Interviewer: Which surface of the target, a bacterial protein listed as a multidrug transporter, does the binder cover?

Designer: A patch of loops and neighbouring helices, where tyrosine, methionine, leucine and proline side chains lie among charged ones.

Interviewer: The target sequence is: MSETAEKIIYVTTNGPESPEKATLPFKLANAGLALDLDVVLALQGPAVYLAMPGMIPHVPDTNTSSLKQMLEVFVESGGRLLVCIPCMEERNLKATDLIEQAVPTSGSALTEEILSAKAILTY

The starting minibinder, 66 residues long, is: SPAEDERQVGIYIQMLKDVREPEKRKSILALRPPPEVKRRLLARLGIEPGMSPDEAVARVEAYLAQ

Predicted structure:
Amino acid sequence: MSETAEKIIYVTTNGPESPEKATLPFKLANAGLALDLDVVLALQGPAVYLAMPGMIPHVPDTNTSSLKQMLEVFVESGGRLLVCIPCMEERNLKATDLIEQAVPTSGSALTEEILSAKAILTY
Amino acid sequence: SPAEDERQVGIYIQMLKDVREPEKRKSILALRPPPEVKRRLLARLGIEPGMSPDEAVARVEAYLAQ
Repeated sequence: MSETAEKIIYVTTNGPESPEKATLPFKLANAGLALDLDVVLALQGPAVYLAMPGMIPHVPDTNTSSLKQMLEVFVESGGRLLVCIPCMEERNLKATDLIEQAVPTSGSALTEEILSAKAILTY
Repeated sequence: SPAEDERQVGIYIQMLKDVREPEKRKSILALRPPPEVKRRLLARLGIEPGMSPDEAVARVEAYLAQ
């Protein structure tokens, strides 16, 4: 890895109610990590539920590894998982409801991440 | 604990309230929370073992209408 890695951000609003769409950003995010990029995955709206360890272990896998496995690879490979604080508040989620690697993140903190990114994709 | 189980049931009820589409509700009902949470949730919704997904969604609709 070079002294500075290029940063790419994936923002998603697709949660457990949309299982196929929920998995797509993780596939791309993991591909980015395999290219040694600094990869940020920002969960907003119902996607915040994806960071919960006890509720979403078995999103249906239609043709790839389960979402649980993709998330595990993402965080173990150094991916940065940011979770929208207002979206958590609307859903009565506490930081302790999320996996340890998930970082509750304000809109201003996410904006700072975006301003230093080479690319941003939304899902 | 029973209190934490009830809190988690509430989270699932909120997920069901937030969507209107039957297919999205089916996706939520297919999730696998811890067994005690799932049992409490299904009992609360009046969903019985072996019930079809369409019938289960109808029970969700009925529950949320009260």

How do the two meet?

Designer: The binder's first helix lays Ile11, Tyr12 and Met15 over the region around target Tyr49 and Met55, while binder Arg7 forms a salt bridge with target Asp97. The second helix and adjoining loops cover target Pro16, Glu17, Pro19 and His58. All structures and effects on binding here are computed predictions, not measurements.

Interviewer: With the starting design as the current lead, what does Ser1Gly/Lys24Asp do?

Designer: It is predicted to be harmless, but without a gain it is not kept. Binder position 1 has no lasting contact either way. Asp24 rests against target Glu17 as the lysine does, which suggests that a positive charge is not essential there.

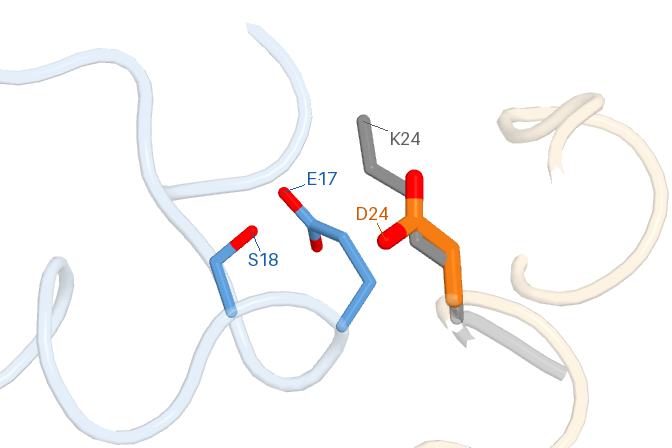
Binder change Lys24Asp is shown near target Glu17 and Ser18, with the old side chain gray, the new one orange and target residues blue. Only one of the repeated predictions is pictured each time, with dashes for its possible hydrogen bonds; the discussion ignores those that don't recur across predictions.

Interviewer: What about Ile11Tyr/Ile28Glu?

Designer: That variant is predicted to bind far more weakly. In the current lead, Ile11 nestles among target Tyr49, Met52, Met55 and Leu93, and binder Ile28 touches target Glu17. The variant cannot be placed reliably, so crowding by the tyrosine and repulsion between the glutamates are only possibilities.

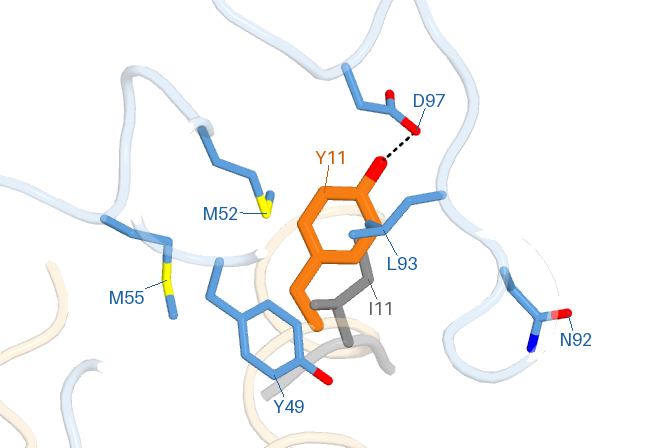
Binder change Ile11Tyr is shown with target Tyr49, Met52, Met55 and Leu93.

Interviewer: And Gln8Gly/Leu31Arg?

Designer: It is predicted to be very harmful, and no dependable pose emerges. Originally, binder Gln8 touches target Met55, and binder Leu31 touches target Pro16. Glycine may loosen the helix, and charged arginine may suit a nonpolar proline ring poorly.

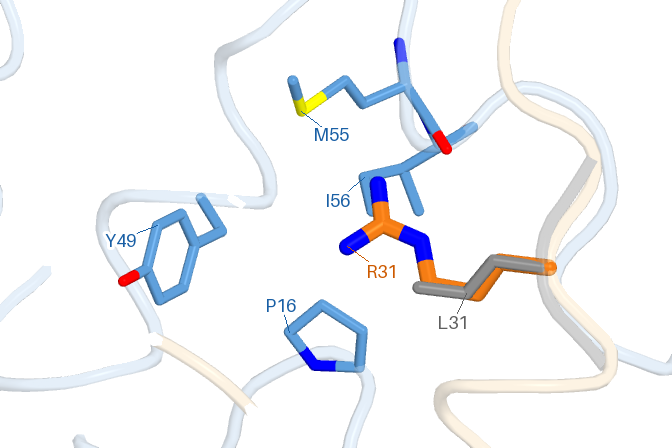
Binder change Leu31Arg is overlaid on the earlier pose beside target Pro16, Tyr49 and Met55.

Interviewer: How does Ile28Leu/Ala58Asp fare?

Designer: Much weaker binding is predicted. Binder Ile28 lies against target Glu17, whereas binder Ala58 has no stable target contact. With no trustworthy pose for the variant, contacts cannot explain the loss, although either change might disturb the binder's own fold.

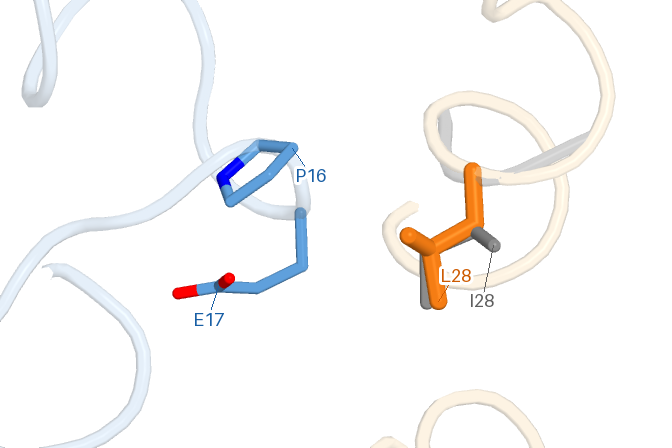
Binder change Ile28Leu is overlaid on the earlier pose beside target Pro16 and Glu17.

Interviewer: What happens with Arg7Tyr/Ser27Ile?

Designer: The pair is predicted to be harmless, and the current lead stays. Binder Tyr7 touches target Asp97 and replaces the salt bridge with a hydrogen bond. Binder Ile27 meets target Glu17 and Pro19, as the serine does. Keeping the same partners may be why little changes.

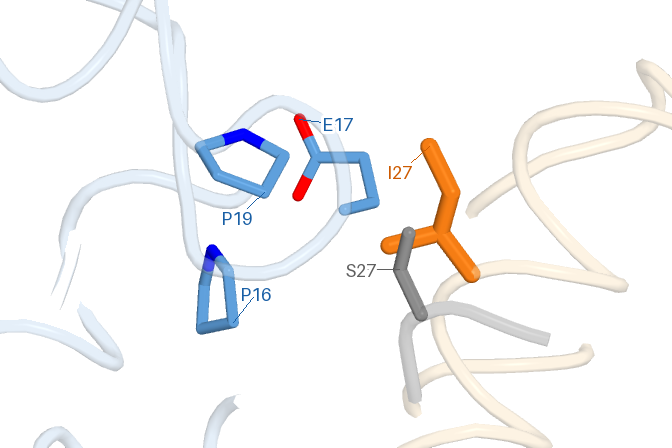
Binder change Ser27Ile appears with target Pro16, Glu17 and Pro19.

Interviewer: And Met15Tyr/Pro33Glu?

Designer: This variant is predicted to bind more weakly. Binder Met15 touches target Tyr49, and the tyrosine extends to target Pro16 and Met55 too, while binder Glu33 only grazes target Gly54. The binder shifts, gaining hydrogen bonds through its Arg7 and Gln8, but its Ile11 leaves target Tyr49 and its Ser27 leaves target Glu17 and Pro19. Neither change can be blamed alone.

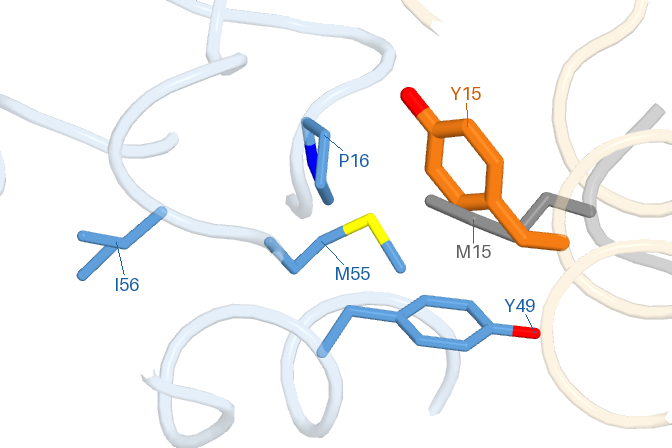
Binder change Met15Tyr appears with target Pro16, Tyr49 and Met55.

Interviewer: What does Ile11Tyr/Gln14Arg do?

Designer: It is predicted to be harmful. Binder Tyr11 hydrogen-bonds to target Asp97 but gives up target Tyr49 and Leu93. Binder position 14, previously just brushing target Tyr49, now hydrogen-bonds to the target backbone at Glu90 and Arg91. The new polar contacts may not repay the lost packing.

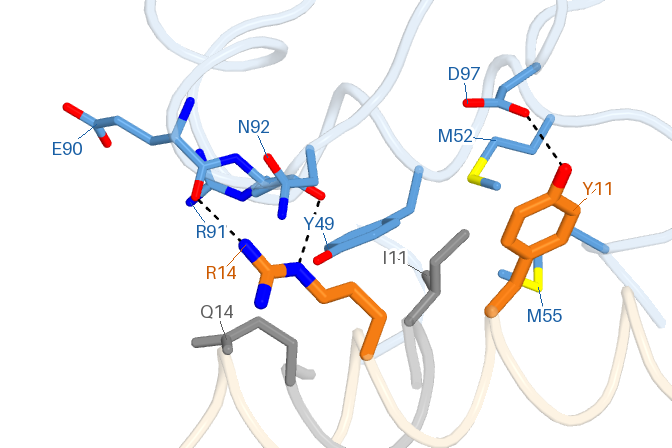
Binder changes Ile11Tyr/Gln14Arg are shown with target Tyr49, Glu90, Arg91 and Asp97.

Interviewer: How about Ile11Trp/Tyr12Trp?

Designer: The prediction is far weaker binding. Both original side chains lie against target Met55, and the variant has no reliable placement. Neighbouring tryptophans may be too bulky for this face of the helix.

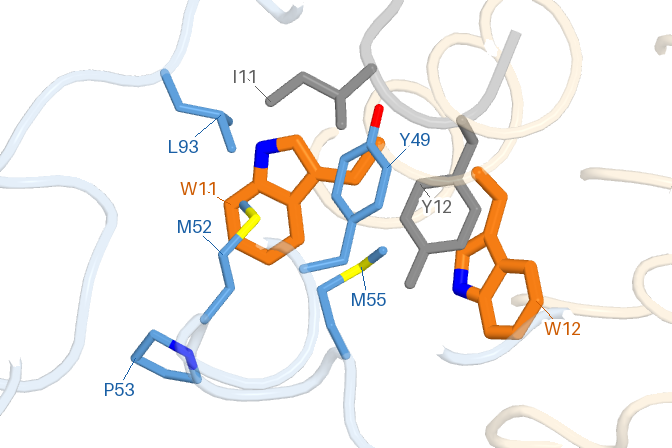
Binder changes Ile11Trp/Tyr12Trp are shown with target Tyr49, Met52, Met55 and Leu93.

Interviewer: And Ile11Val/Ser27Arg?

Designer: That is predicted to be harmful. Binder Val11 keeps target Tyr49 but no longer reaches Met52, Met55 or Leu93. Binder Arg27 retains the serine's partners, so the shorter side chain at position 11 seems the likelier cause.

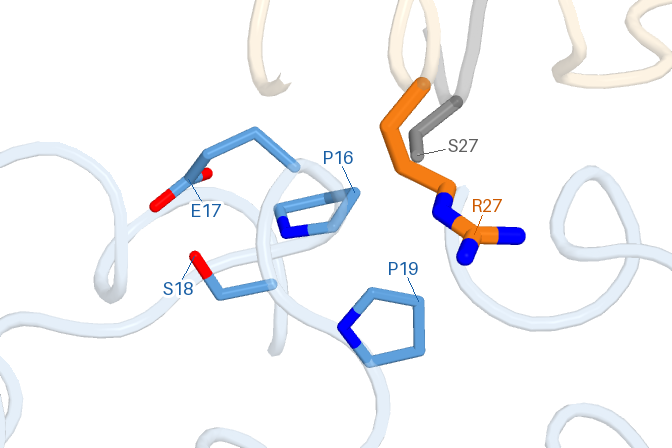
Binder change Ser27Arg is drawn beside target Glu17, Ser18 and Pro19.

Interviewer: What comes of Asp18Arg/Arg32Lys?

Designer: It is predicted to be harmless, and is not carried forward. Binder Asp18 hardly reaches the target, whereas Arg18 forms a salt bridge and a hydrogen bond with target Glu90, though close to the target's positive Arg91. Binder Lys32 loses the arginine's contact with target His58. Gains and losses may cancel.

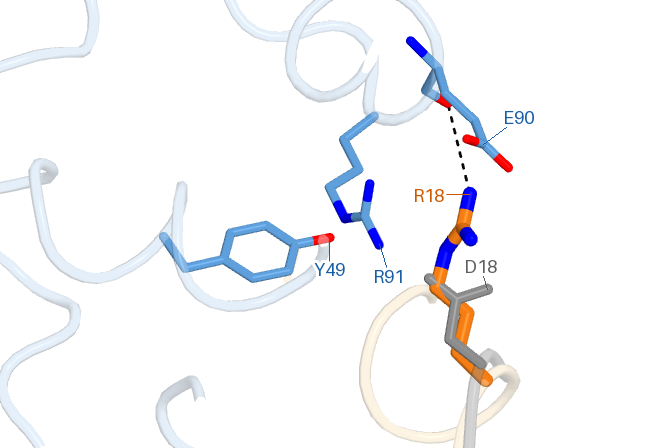
Binder change Asp18Arg is drawn beside target Tyr49, Glu90 and Arg91.

Interviewer: What about Arg7Met/Lys24Glu?

Designer: It is predicted to bind more weakly. Binder Met7 loses the salt bridge to target Asp97 and finds no replacement. Binder Glu24 still touches target Glu17, but brings negative charges together. Either could contribute.

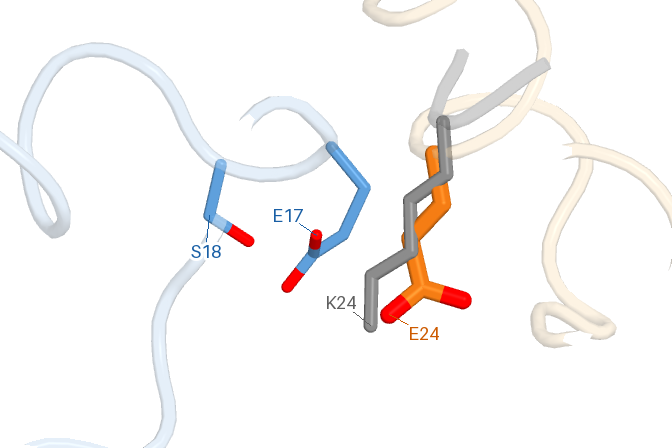
Binder change Lys24Glu appears with target Glu17 and Ser18.

Interviewer: And Ile11Tyr/Lys24Asp?

Designer: Weaker binding is predicted. Binder Tyr11 keeps target Tyr49, Met52 and Leu93 but loses Met55, and binder Ser27 slips off target Pro19. Binder Asp24 stays against target Glu17 and is tolerated alongside Ser1Gly, so suspicion falls on the tyrosine.

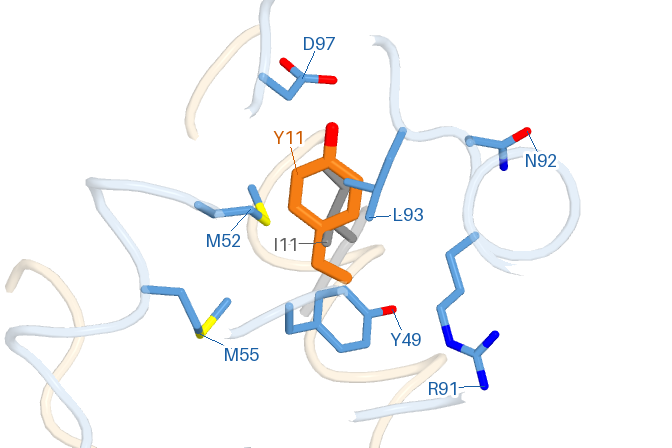
Binder change Ile11Tyr appears among target Tyr49, Met52, Met55 and Leu93.

Interviewer: How does Ile11Tyr/Ser27Ala compare?

Designer: It too is predicted to be harmful. Binder Tyr11 again misses target Met55, and binder Ala27 keeps target Glu17 but not Pro19. With both larger and smaller replacements faring poorly, position 11 appears to suit isoleucine's shape.

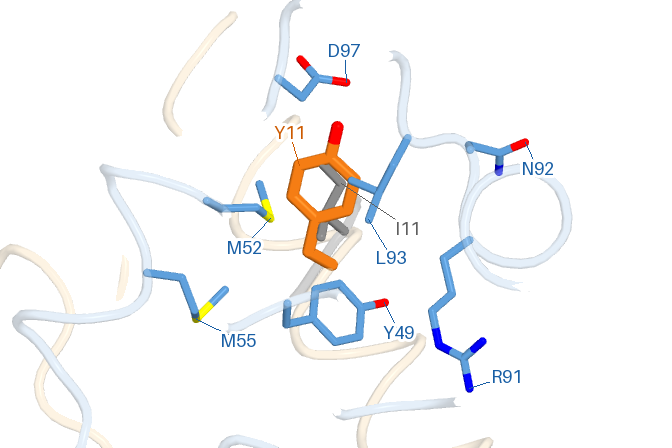
Binder change Ile11Tyr is drawn with target Tyr49, Met55, Leu93 and Asp97.

Interviewer: What does Met15Tyr/Lys24Glu do?

Designer: This variant is predicted to bind more tightly, and becomes the current lead. Binder Tyr15 keeps the methionine's contact with target Tyr49, adds target Pro16, Glu17 and Met55, and hydrogen-bonds to both the backbone and side chain of Glu17. Binder Glu24 remains against that same glutamate. Elsewhere, binder Arg7 and Gln8 gain hydrogen bonds to the target's Asn92 backbone and Asp97 respectively, while binder Ile11 loses target Tyr49.

In the Met15Tyr/Pro33Glu variant, the tyrosine lacks its bonds to target Glu17. Its value may therefore depend on a pose that lets the hydroxyl reach that loop, and the credit belongs to the pair.

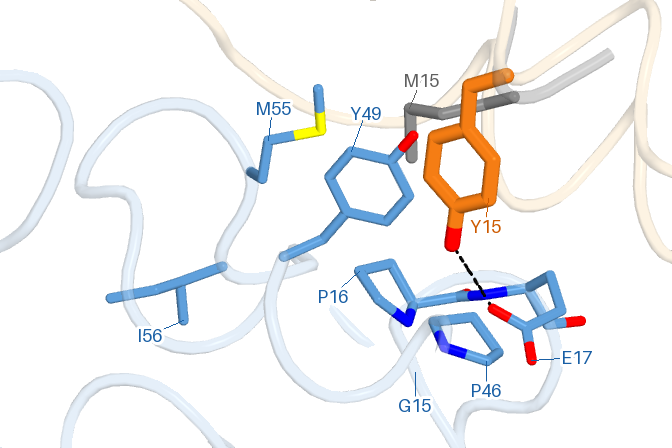
Binder change Met15Tyr is shown with target Pro16, Glu17, Tyr49 and Met55.

Interviewer: From there, what about Ala30Lys/Leu31Ile?

Designer: It is predicted to be very harmful. Binder Lys30 makes new contacts along target Pro57, His58 and Val59. However, binder Leu31 spans target Pro16, Met55 and Pro57 in the current lead, and isoleucine holds only Met55. Binder Tyr15 also loses its packing and side-chain hydrogen bond with target Glu17. Those losses plausibly outweigh the gains.

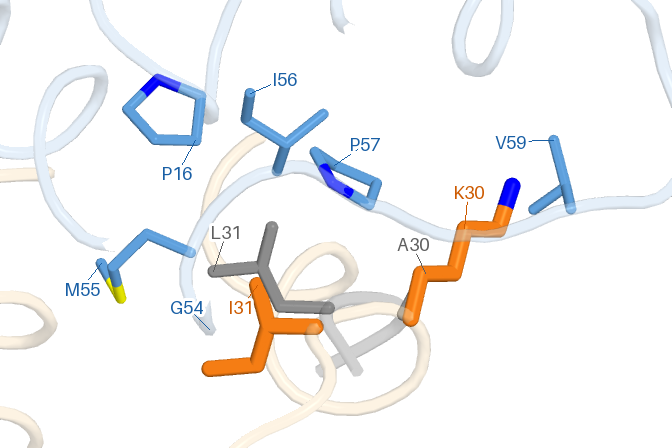
Binder changes Ala30Lys/Leu31Ile appear with target Pro16, Met55, Pro57 and Val59.

Interviewer: And Ile11Tyr/Leu31Ala?

Designer: It is predicted to bind much more weakly, and its placement is uncertain. In the current lead, Ile11 touches target Leu93. Tyrosine may fit badly there, while alanine is probably too short to span the target residues that binder Leu31 covers.

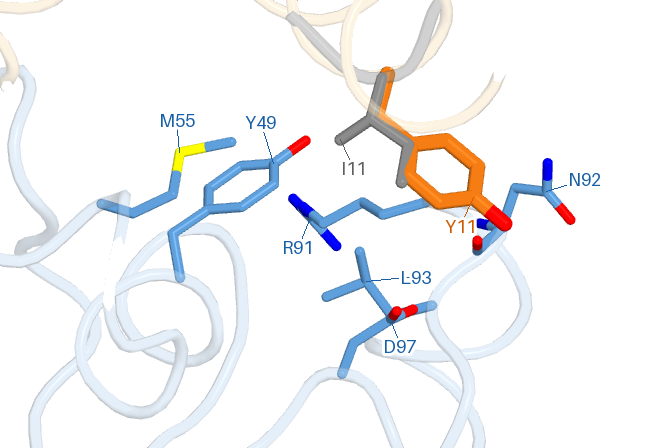
Binder change Ile11Tyr is overlaid on the earlier pose near target Tyr49, Met55 and Leu93.

Interviewer: How does Leu31Tyr/Pro33Gln fare?

Designer: Far weaker binding is predicted. Binder Tyr31 keeps the leucine's partners and adds hydrogen bonds to the target backbone at Pro16 and Glu17, while binder Gln33 loses a faint touch on target Gly54. Elsewhere on the binder, Asp18 gains contacts, and Gln8 and Ser27 lose some. These exchanges do not explain so large a drop.

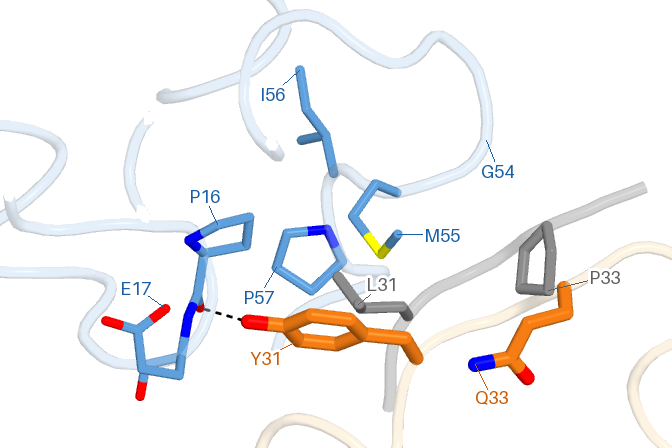
Binder changes Leu31Tyr/Pro33Gln appear with target Pro16, Glu17, Gly54 and Met55.

Interviewer: What happens with Tyr15Val/Pro33Tyr?

Designer: The pair is predicted to be very harmful. Binder Val15 reaches only target Tyr49 and has no hydroxyl to offer target Glu17. Binder Tyr33 skims target His58 instead of Gly54. The pose moves, and binder Arg7 loses its bond to target Asn92. This fits an anchoring role for binder Tyr15, although removing the rigid proline may also matter.

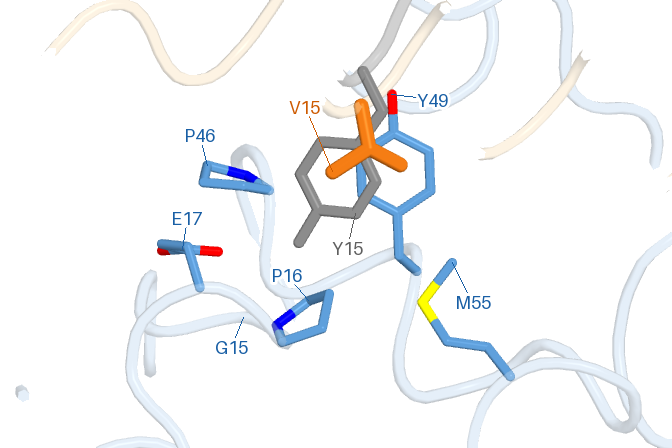
Binder change Tyr15Val is drawn with target Pro16, Glu17, Tyr49 and Met55.

Interviewer: And Gln8Val/Ser27Ala?

Designer: It is predicted to be helpful, and both changes are kept. Binder Val8 gives up the glutamine's hydrogen bond to target Asp97 and has no lasting contact, while binder Ala27 stays against target Glu17 and Pro19. The contacts leave the gain unexplained. Alanine may steady the second helix, but the changes cannot be separated.

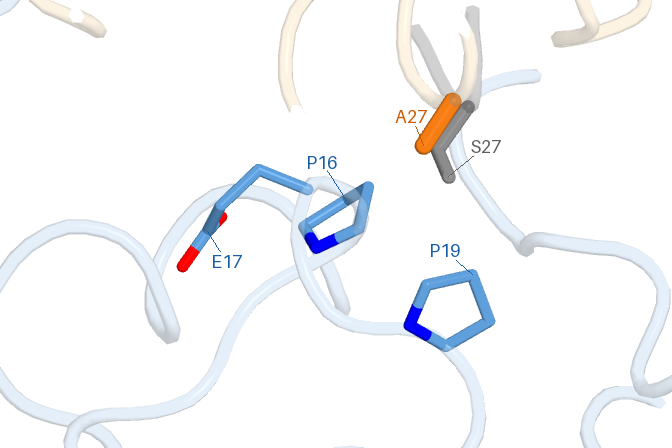
Binder change Ser27Ala is shown beside target Pro16, Glu17 and Pro19.

Interviewer: Which design comes out best overall?

Designer: The one carrying Gln8Val/Met15Tyr/Lys24Glu/Ser27Ala. It is predicted to bind far more tightly than the start, with a confidently modelled interface. Its sequence is: SPAEDERVVGIYIQYLKDVREPEERKAILALRPPPEVKRRLLARLGIEPGMSPDEAVARVEAYLAQ

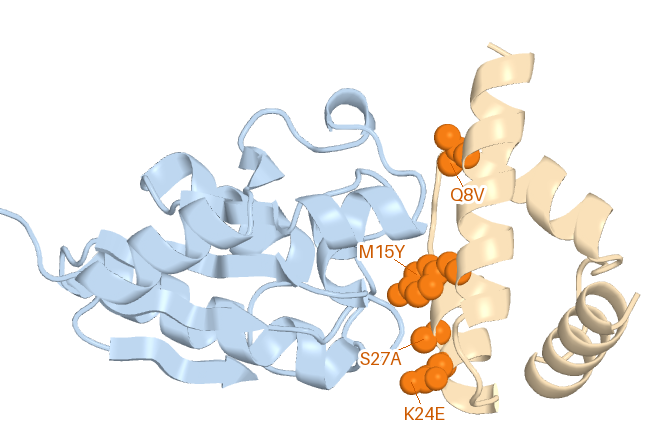
The final complex shows the target in pale blue and the binder in pale orange, with the Gln8Val/Met15Tyr/Lys24Glu/Ser27Ala side chains as orange spheres.

Interviewer: What does this target want from a binder?

Designer: The changes all come in pairs, so single-position preferences are inferences. The predictions favor an interface carried by binder positions 11, 15 and 31. That means isoleucine at 11 against target Leu93, and leucine at 31 across target Pro16, Met55 and Pro57. At 15 they favor tyrosine, provided its ring can lie against target Tyr49 and Met55 while its hydroxyl reaches target Glu17.

Around that core, they favor a side chain at binder position 7 that can form a salt bridge or hydrogen bond with target Asp97. Binder position 27 accepts alanine or isoleucine, and position 24 tolerates an acid despite target Glu17 nearby.

They argue against resizing or reshaping binder Ile11 and Leu31 or shrinking Tyr15, and less clearly against replacing binder Ile28 or Pro33. Extra hydrogen bonds alone are a poor guide, since several variants gain them and are still predicted to bind more weakly.